Interface edits in a 66-residue minibinder against a DUF3077 protein

The target is a DUF3077 domain-containing protein from Pseudomonadaceae.

Target sequence: MADANHTSHTAPTERRNAERFTPLDAASQHSINPRNATLYLNAEAPADALYDAAEYRLMSLIELLTTLRQGDPELSPSCAVSRSLLVLASDAWSLYQADHEQRGRQR

Starting binder sequence: SEPFEEFAEMLREHGLEAEVHDLADGNQAIIVRSPESGVEISIVYEAEERRLNVYPAEAREAILAQ

A model of the two together, with the target as the first chain:
Amino acid sequence: MADANHTSHTAPTERRNAERFTPLDAASQHSINPRNATLYLNAEAPADALYDAAEYRLMSLIELLTTLRQGDPELSPSCAVSRSLLVLASDAWSLYQADHEQRGRQR
Amino acid sequence: SEPFEEFAEMLREHGLEAEVHDLADGNQAIIVRSPESGVEISIVYEAEERRLNVYPAEAREAILAQ
């Protein structure tokens, strides 16, 4: 019986990467295929680190939105600005969700 | 507790207005507005696709009509 893909989803002797790193929510991967995860959390980070990272993205989103309304009125949002708004919102959401889930597990 | 509701609360704690709305098919939206600048966006979570989208203020009525 050979199961080449059955590594138990972890490599127990290589620092247990599956326990140290978990993928960010699919919203931040910007892919519909779960196997395309490229962004991972350090699961051993202090809980306030996840909150701080979420807050940083959120504050960046707020500042960008403020700049769009207070900038040159002849500038219109480009496709790149809309993509930046989406990335910031997605990352803030994913990090906030991860913070929430981590707090639930620690209790 | 619902993480999306907690996300909206974080927005409120930072001085934004945030209103969570349940949409069709388990989707949700947060209508976010800065009272300082008047800027409004809608953040929509598509639950089946596990995808976020961001829309300008002009899309709010269409989003909420779903």
């Amino acid at each position: 019986m050979a199961d080449a893909n059955h590594t138990s989803h972890t490599a127990p002797t290589e620092r247990r990467n599956a326990e140290r790193f978990t993928p960010l929510d699919a919203a931040s991967q910007h892919s519909i295929n779960p196997r395309n995860a490229t962004l991972y959390l350090n699961a051993e980070a202090p809980a306030d680190a996840l909150y701080d990272a979420a807050e940083y993205r959120l504050m960046s989103l707020i500042e960008l939105l403020t700049t769009l309304r207070q900038g040159d009125p002849e500038l219109s949002p480009s496709c790149a600005v809309s993509r930046s708004l989406l990335v910031l919102a997605s990352d803030a959401w994913s990090l906030y969700q991860a913070d929430h889930e981590q707090r639930g597990r620690q209790r | 507790s619902e993480p999306f509701e907690e996300f909206a609360e974080m927005l409120r704690e930072h001085g934004l207005e945030a209103e969570v709305h349940d949409l069709a098919d388990g989707n949700q939206a947060i209508i976010v507005r800065s009272p300082e600048s008047g800027v409004e966006i809608s953040i929509v979570y598509e639950a089946e696709e596990r995808r976020l989208n961001v829309y300008p203020a002009e899309a709010r009525e269409a989003i909420l009509a779903q």

All structures and outcomes described here are computed predictions, not experimental measurements.

(1) Pro3Gln/Met10Arg/Ser34Ile alters the binder's first helix and second strand. Pro3 contacts target Trp93 and His100, Met10 lies against target Tyr51, Ala54, Glu55, Leu58 and Tyr96, and Ser34 has no stable partner. Computed binding goes up sharply, and this mutant becomes the template. Gln3 retains Trp93, Arg10 retains only Tyr96, and Ile34 reaches target Leu65. The added hydrophobic contact and a positive charge near Glu55 may both help, but their effects cannot be separated.

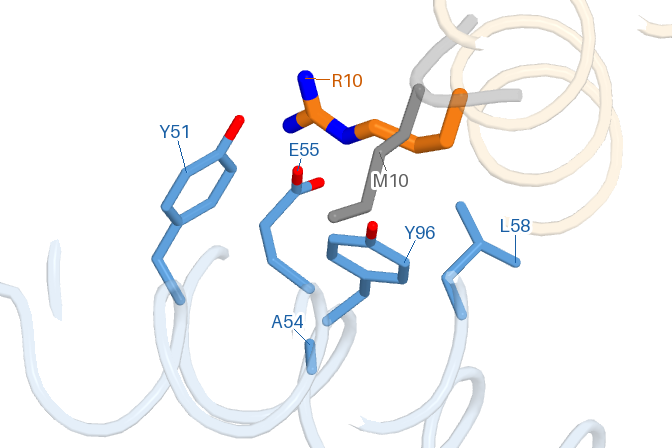
Met10Arg with target Tyr51, Glu55, Leu58 and Tyr96, showing the old side chain in gray, the new in orange and target residues in blue. Dashes in these pictures mark polar contacts in a single prediction; the text goes by what most predictions agree on, which may be fewer bonds.

(2) In Glu6Ile/Arg10Lys/Val39Ala, the outgoing Glu6 grazes target His100, Arg10 contacts target Tyr96, and Val39 meets target Leu68 and Arg69. The mutant ranks about level with the template, which is kept. Ile6 rests on His100 and Lys10 on Tyr96, while Ala39 only skims the target. Lysine preserves the charge, and the small packing changes may cancel.

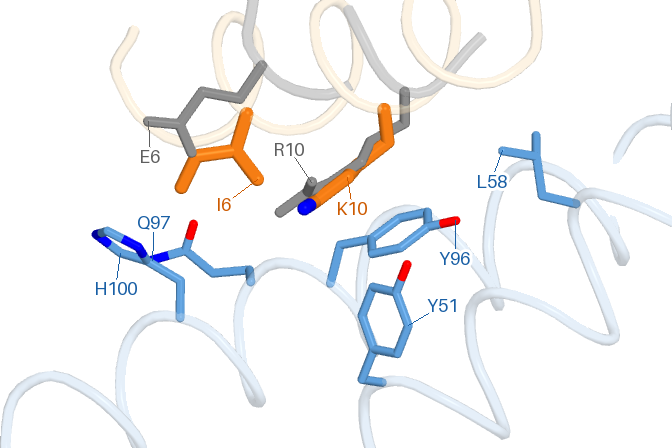
Arg10Lys and Glu6Ile with target Tyr96, Gln97 and His100.

(3) Phe4Leu/Arg10Tyr/Ile41Leu replaces residues touching target Trp93, Tyr96 and Leu65, respectively. The calculation strongly disfavors it. Both leucines keep those partners, and Tyr10 adds target Tyr51, Leu58 and a hydrogen bond to the Glu55 backbone. However, binder Gln3, Phe7 and His14 lose contacts, suggesting that the first helix sits differently.

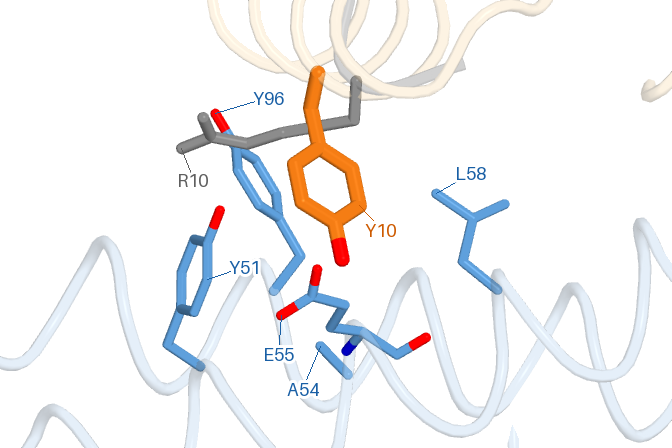
Arg10Tyr with target Tyr51, Glu55, Leu58 and Tyr96.

(4) Phe4Leu/Glu40Lys changes a ring lying on target Trp93 and a glutamate that brushes target Leu75. The mutant ranks lower. Leu4 still meets Trp93, whereas Lys40 has no persistent partner. Either the lost aromatic surface or the charge reversal could be responsible.

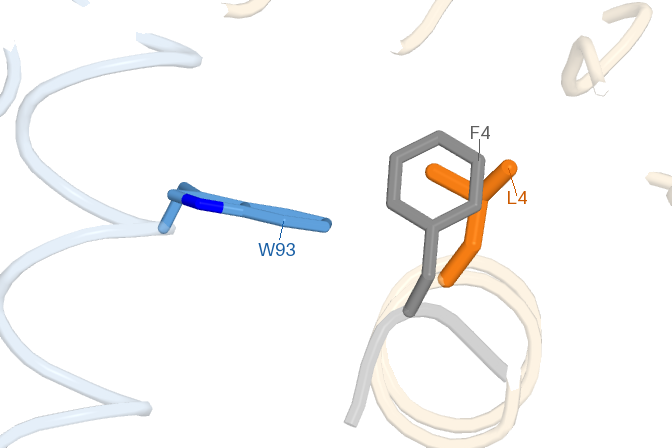
Phe4Leu with target Trp93.

(5) Leu16Val/Asp25Gly affects two binder loop residues: Leu16 touches target Ile62, and Asp25 makes no lasting contact. The pair is predicted to be advantageous and enters the template. Val16 keeps Ile62, which binder Leu11 now also reaches, and target Ala89 contacts binder Leu52 instead of Phe7. Gly25 has no partner either. A shorter side chain or a more flexible loop may let the binder settle more snugly.

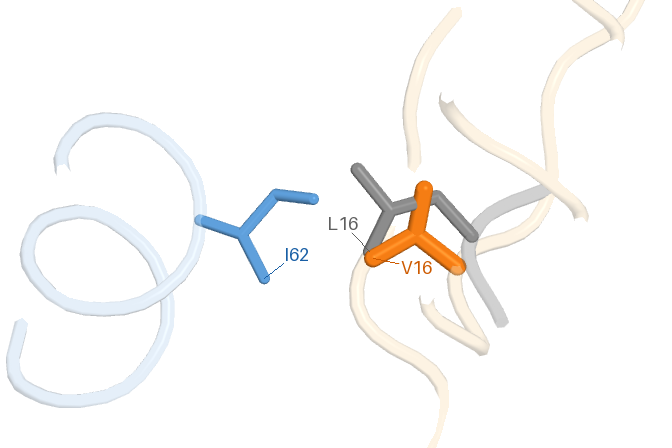
Leu16Val with target Ile62.

(6) Phe7Trp/Leu52Ile enlarges a ring set among target Leu58, Ala92, Trp93 and Tyr96. The outgoing Leu52 contacts target Ala89 and Trp93 and has a backbone hydrogen bond to target Asp25. Computed binding goes down. Trp7 trades Leu58 for Ala89, Ile52 adds target Ala27 and Ser90 but lacks the hydrogen bond, and binder Gln3 leaves Trp93. The larger ring or the altered branching may disturb the fit.

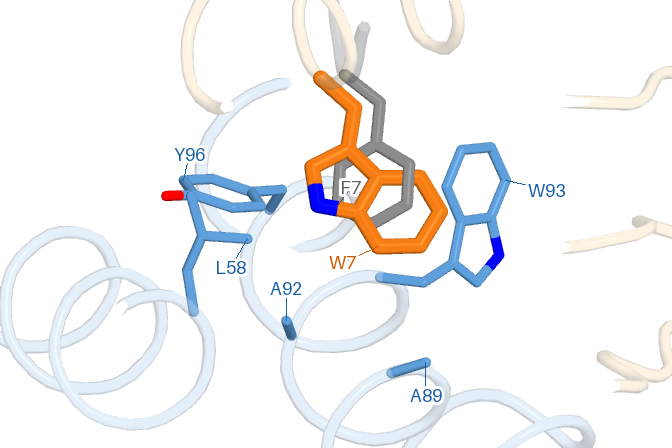
Phe7Trp with target Leu58, Ala89, Ala92, Trp93 and Tyr96.

(7) Phe4Tyr/Arg10Glu/Ser37Ala replaces partners of target Trp93 and Tyr96, plus a loop serine that skims target Leu65, Leu68 and Gln70. This mutant is disfavored by the calculation. Tyr4 keeps Trp93, Ala37 engages target Thr66 and Arg69, and Glu10 hydrogen-bonds to target Tyr51. Glu10 also lies near target Glu55, where repulsion may outweigh the gains.

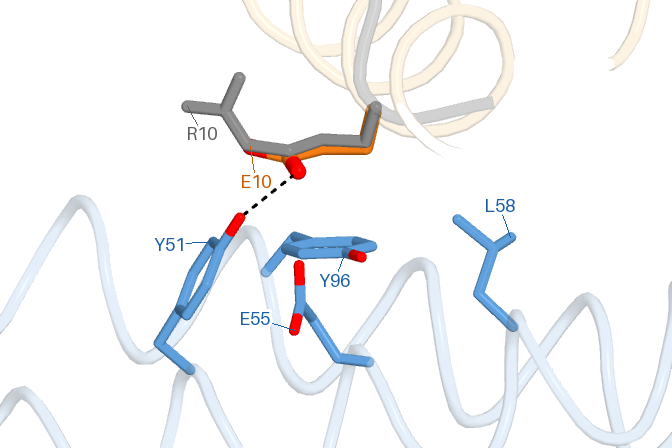
Arg10Glu with target Tyr51, Glu55, Leu58 and Tyr96.

(8) Phe7Lys/Leu11Ile changes the ring beside target Ala92, Trp93 and Tyr96 and a leucine on target Leu58 and Ile62. The mutant ranks far lower. It cannot be placed reliably on the target, so its contacts are unknown. Burying a charge in this hydrophobic patch is a likely penalty.

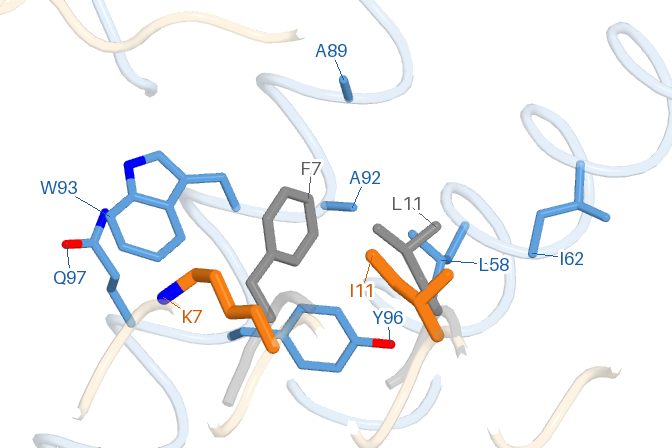
Phe7Lys and Leu11Ile, overlaid on the template's pose, with target Leu58, Ile62, Trp93 and Tyr96.

(9) Arg10Gly/Leu11Phe removes the side chain on target Tyr96 and enlarges the one on target Leu58 and Ile62. The pair is predicted to be tolerated, with no clear gain, and is not retained. Phe11 adds target Leu61, but Gly10 makes only glancing contact, and binder Glu13 approaches the like-charged target Glu55. These effects may offset each other.

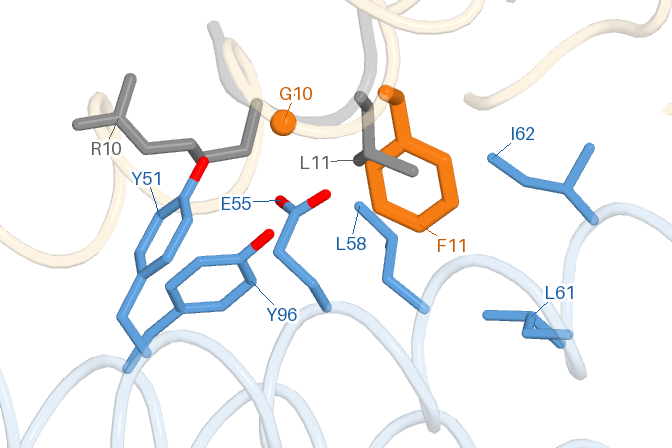
Leu11Phe and Arg10Gly with target Leu58, Leu61, Ile62 and Tyr96.

(10) In Ser1Tyr/Phe4Leu/Arg51Met, the outgoing Ser1 grazes target Trp93, Phe4 rests on it, and Arg51 lightly touches target Asp25, Ala26, Ala27 and Ile32. Computed binding is essentially unchanged, and the template stands. Tyr1 has no stable partner, Leu4 keeps Trp93, and Met51 meets target His30 and Ser31. A ring at binder position 4 thus appears dispensable in this combination.

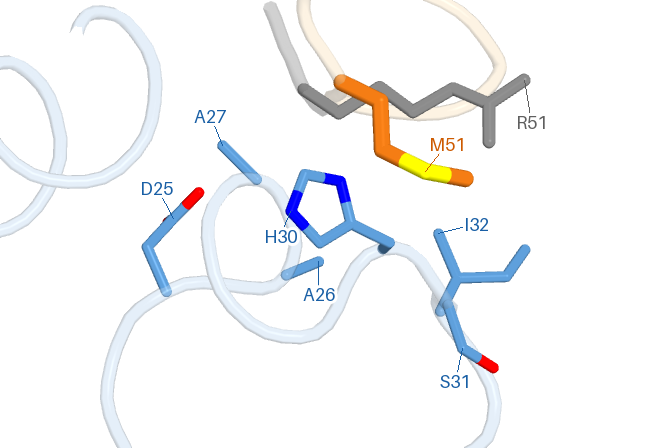
Arg51Met with target Asp25, Ala27, His30 and Ser31.

(11) Phe7Val/Val39Ala shrinks the residue among target Leu58, Ala92, Trp93 and Tyr96 and the one on target Leu68 and Arg69. It is predicted to be severely damaging. Val7 retains only Tyr96, while Ala39 contacts target Leu65 and Arg69. Because Val39Ala is tolerated within mutant 2, loss of the ring is the likelier cause.

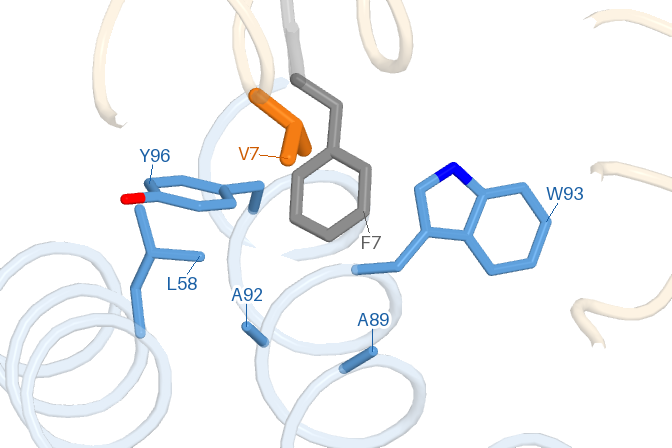
Phe7Val with target Leu58, Ala92, Trp93 and Tyr96.

(12) Gln3Ser/Arg50Val shortens a glutamine on target Trp93 and an arginine in marginal contact with target Asp25. Computed binding goes down steeply, and no dependable binding mode emerges. These modest contacts do not explain so large a drop, although reduced cover of Trp93 or lost attraction to Asp25 could contribute.

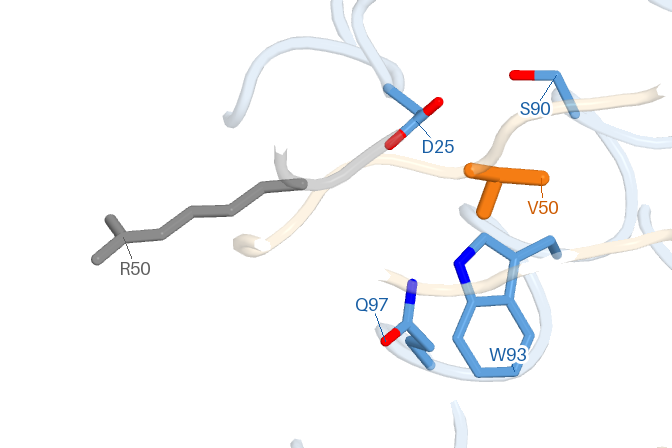
Arg50Val, overlaid on the template's pose, with target Asp25, Ser90, Trp93 and Gln97.

(13) Val39Glu/Asn53Met alters two strand residues, the first against target Leu68 and Arg69, the second just reaching target Leu86. The calculation shows no clear preference, so the template remains. Glu39 forms a salt bridge with Arg69 and exchanges Leu68 for target Leu65 and Pro77, while Met53 stays peripheral. The cost of desolvating the charges may cancel the bridge's benefit.

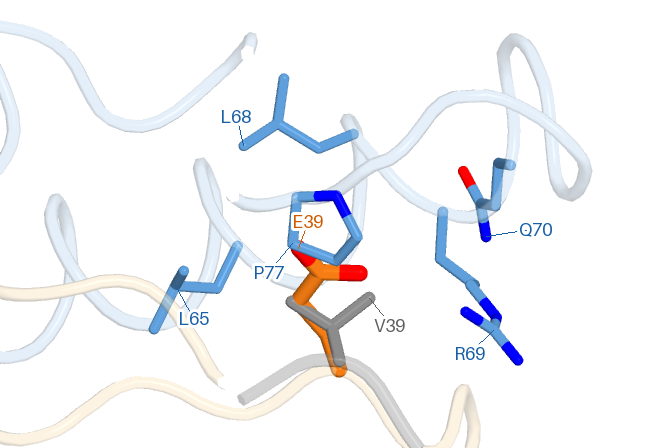
Val39Glu with target Leu65, Leu68, Arg69 and Pro77.

(14) Leu11Phe/Arg51Tyr replaces the leucine on target Leu58 and Ile62 and the arginine skirting target Asp25, Ala26, Ala27 and Ile32. The mutant ranks higher and becomes the template. Phe11 again adds target Leu61 and covers Leu58, which binder Phe7 releases. Binder Tyr51 rests on Ala27, and binder Glu40 gains a backbone hydrogen bond to target Gln70. Fuller hydrophobic packing probably helps, though the difference from mutant 9 could reflect either the new tyrosine or the retained Arg10.

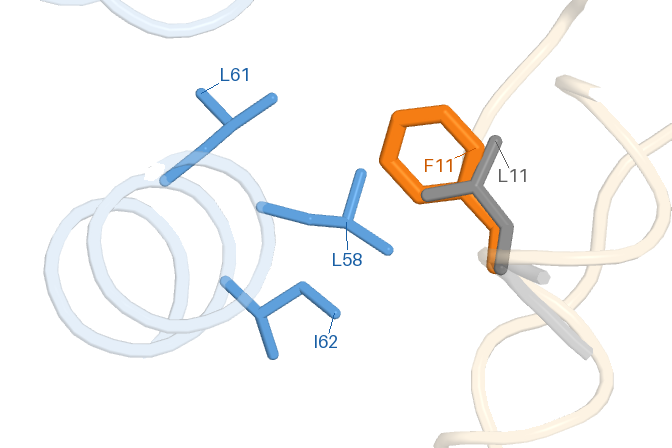
Leu11Phe with target Leu58, Leu61 and Ile62.

(15) In Phe7Ile/Ile34Trp/Tyr51Ile, the outgoing Phe7 contacts target Ala92, Trp93 and Tyr96, Ile34 contacts target Leu65, and binder Tyr51 contacts target Ala27. The combination is heavily disfavored by the calculation, and its placement is uncertain. Isoleucine may fill the space of Phe7 poorly, or Trp34 may crowd Leu65.

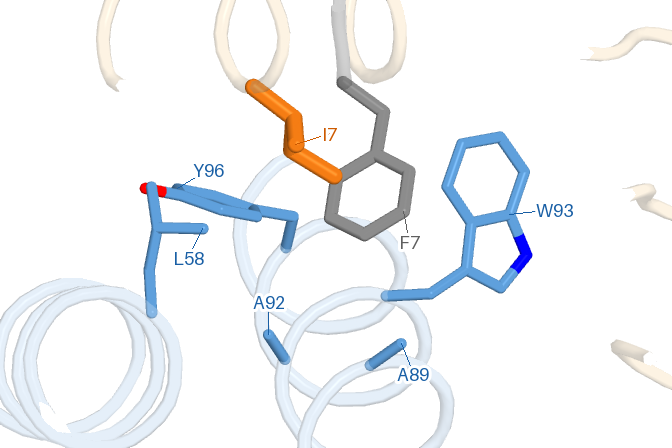
Phe7Ile with target Ala92, Trp93 and Tyr96.

(16) Glu6Asp/Phe7Asp/Ala57Ile changes the same ring on target Ala92, Trp93 and Tyr96, along with residues that brush target His100 and Gln70. The mutant ranks much lower and has no well-defined position on the target. A short carboxylate at binder position 7 probably suits this nonpolar surface badly, although the other edits may contribute.

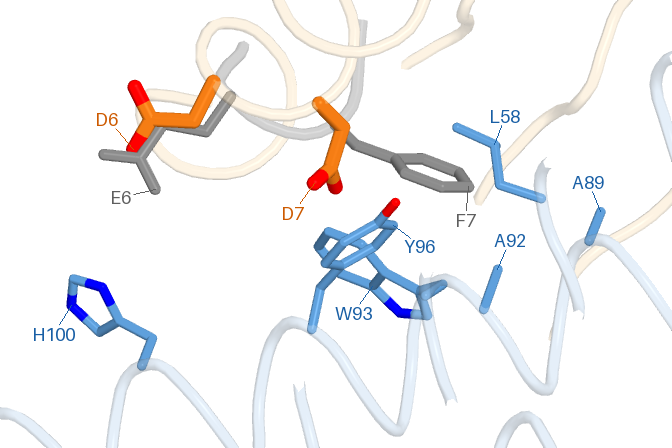
Phe7Asp and Glu6Asp, overlaid on the template's pose, with target Ala92, Trp93, Tyr96 and His100.

(17) Phe7Met/Arg10Leu replaces two partners of target Tyr96, of which Phe7 also touches target Ala92 and Trp93. Computed binding goes down markedly. Met7 keeps Ala92 and Trp93 but loses Tyr96, while Leu10 spreads over target Tyr51, Leu58 and Tyr96. The added contacts apparently cannot make up for losing the rigid ring, the positive charge, or both.

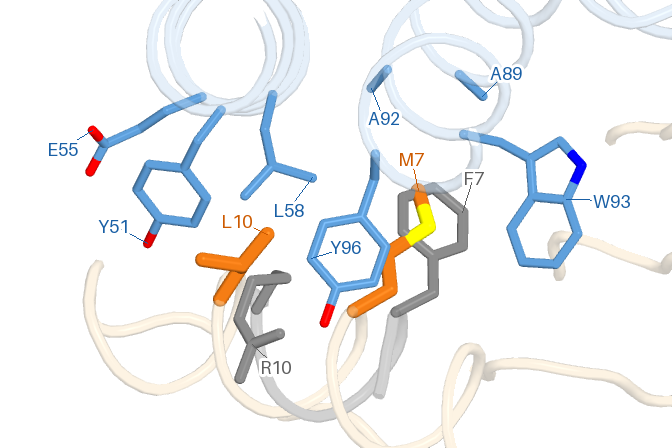
Phe7Met and Arg10Leu with target Tyr51, Leu58, Ala92, Trp93 and Tyr96.

The best design is mutant 14, which carries Pro3Gln/Met10Arg/Leu11Phe/Leu16Val/Asp25Gly/Ser34Ile/Arg51Tyr. It ranks far higher than the starting binder, and its interface is predicted with confidence.

Final binder sequence: SEQFEEFAERFREHGVEAEVHDLAGGNQAIIVRIPESGVEISIVYEAEERYLNVYPAEAREAILAQ

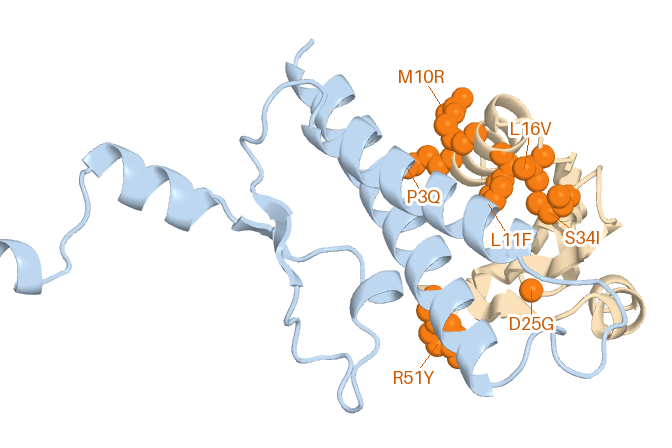
The final complex, with the target in pale blue, the binder in pale orange and side chains that differ from the start as orange spheres.

The predictions favor a largely hydrophobic interface anchored by the binder's first helix. Position 7 prefers phenylalanine against target Ala92, Trp93 and Tyr96: every mutant with a smaller, larger, flexible or charged replacement ranks lower, although each also carries other edits. Binder Phe11 covers target Leu58, Leu61 and Ile62, while binder Gln3 and Phe4 lie on Trp93. Near target Glu55, which hydrogen-bonds to binder His14, position 10 suits arginine or lysine; glutamate, tyrosine and leucine there appear only in disfavored mutants.

Beyond this helix, the favored design places branched aliphatic side chains on nonpolar target residues: Val16 on Ile62, Ile34 and Ile41 on Leu65, Val39 on Leu68, Leu52 on Ala89 and Trp93, and Val54 on Leu85 and Leu86. Binder Tyr51 adds a ring against target Ala27. The predictions argue against replacing binder Phe7, putting an acid at position 10, or shortening Gln3 and Arg50 together, and added contacts or a new salt bridge do not necessarily raise computed binding.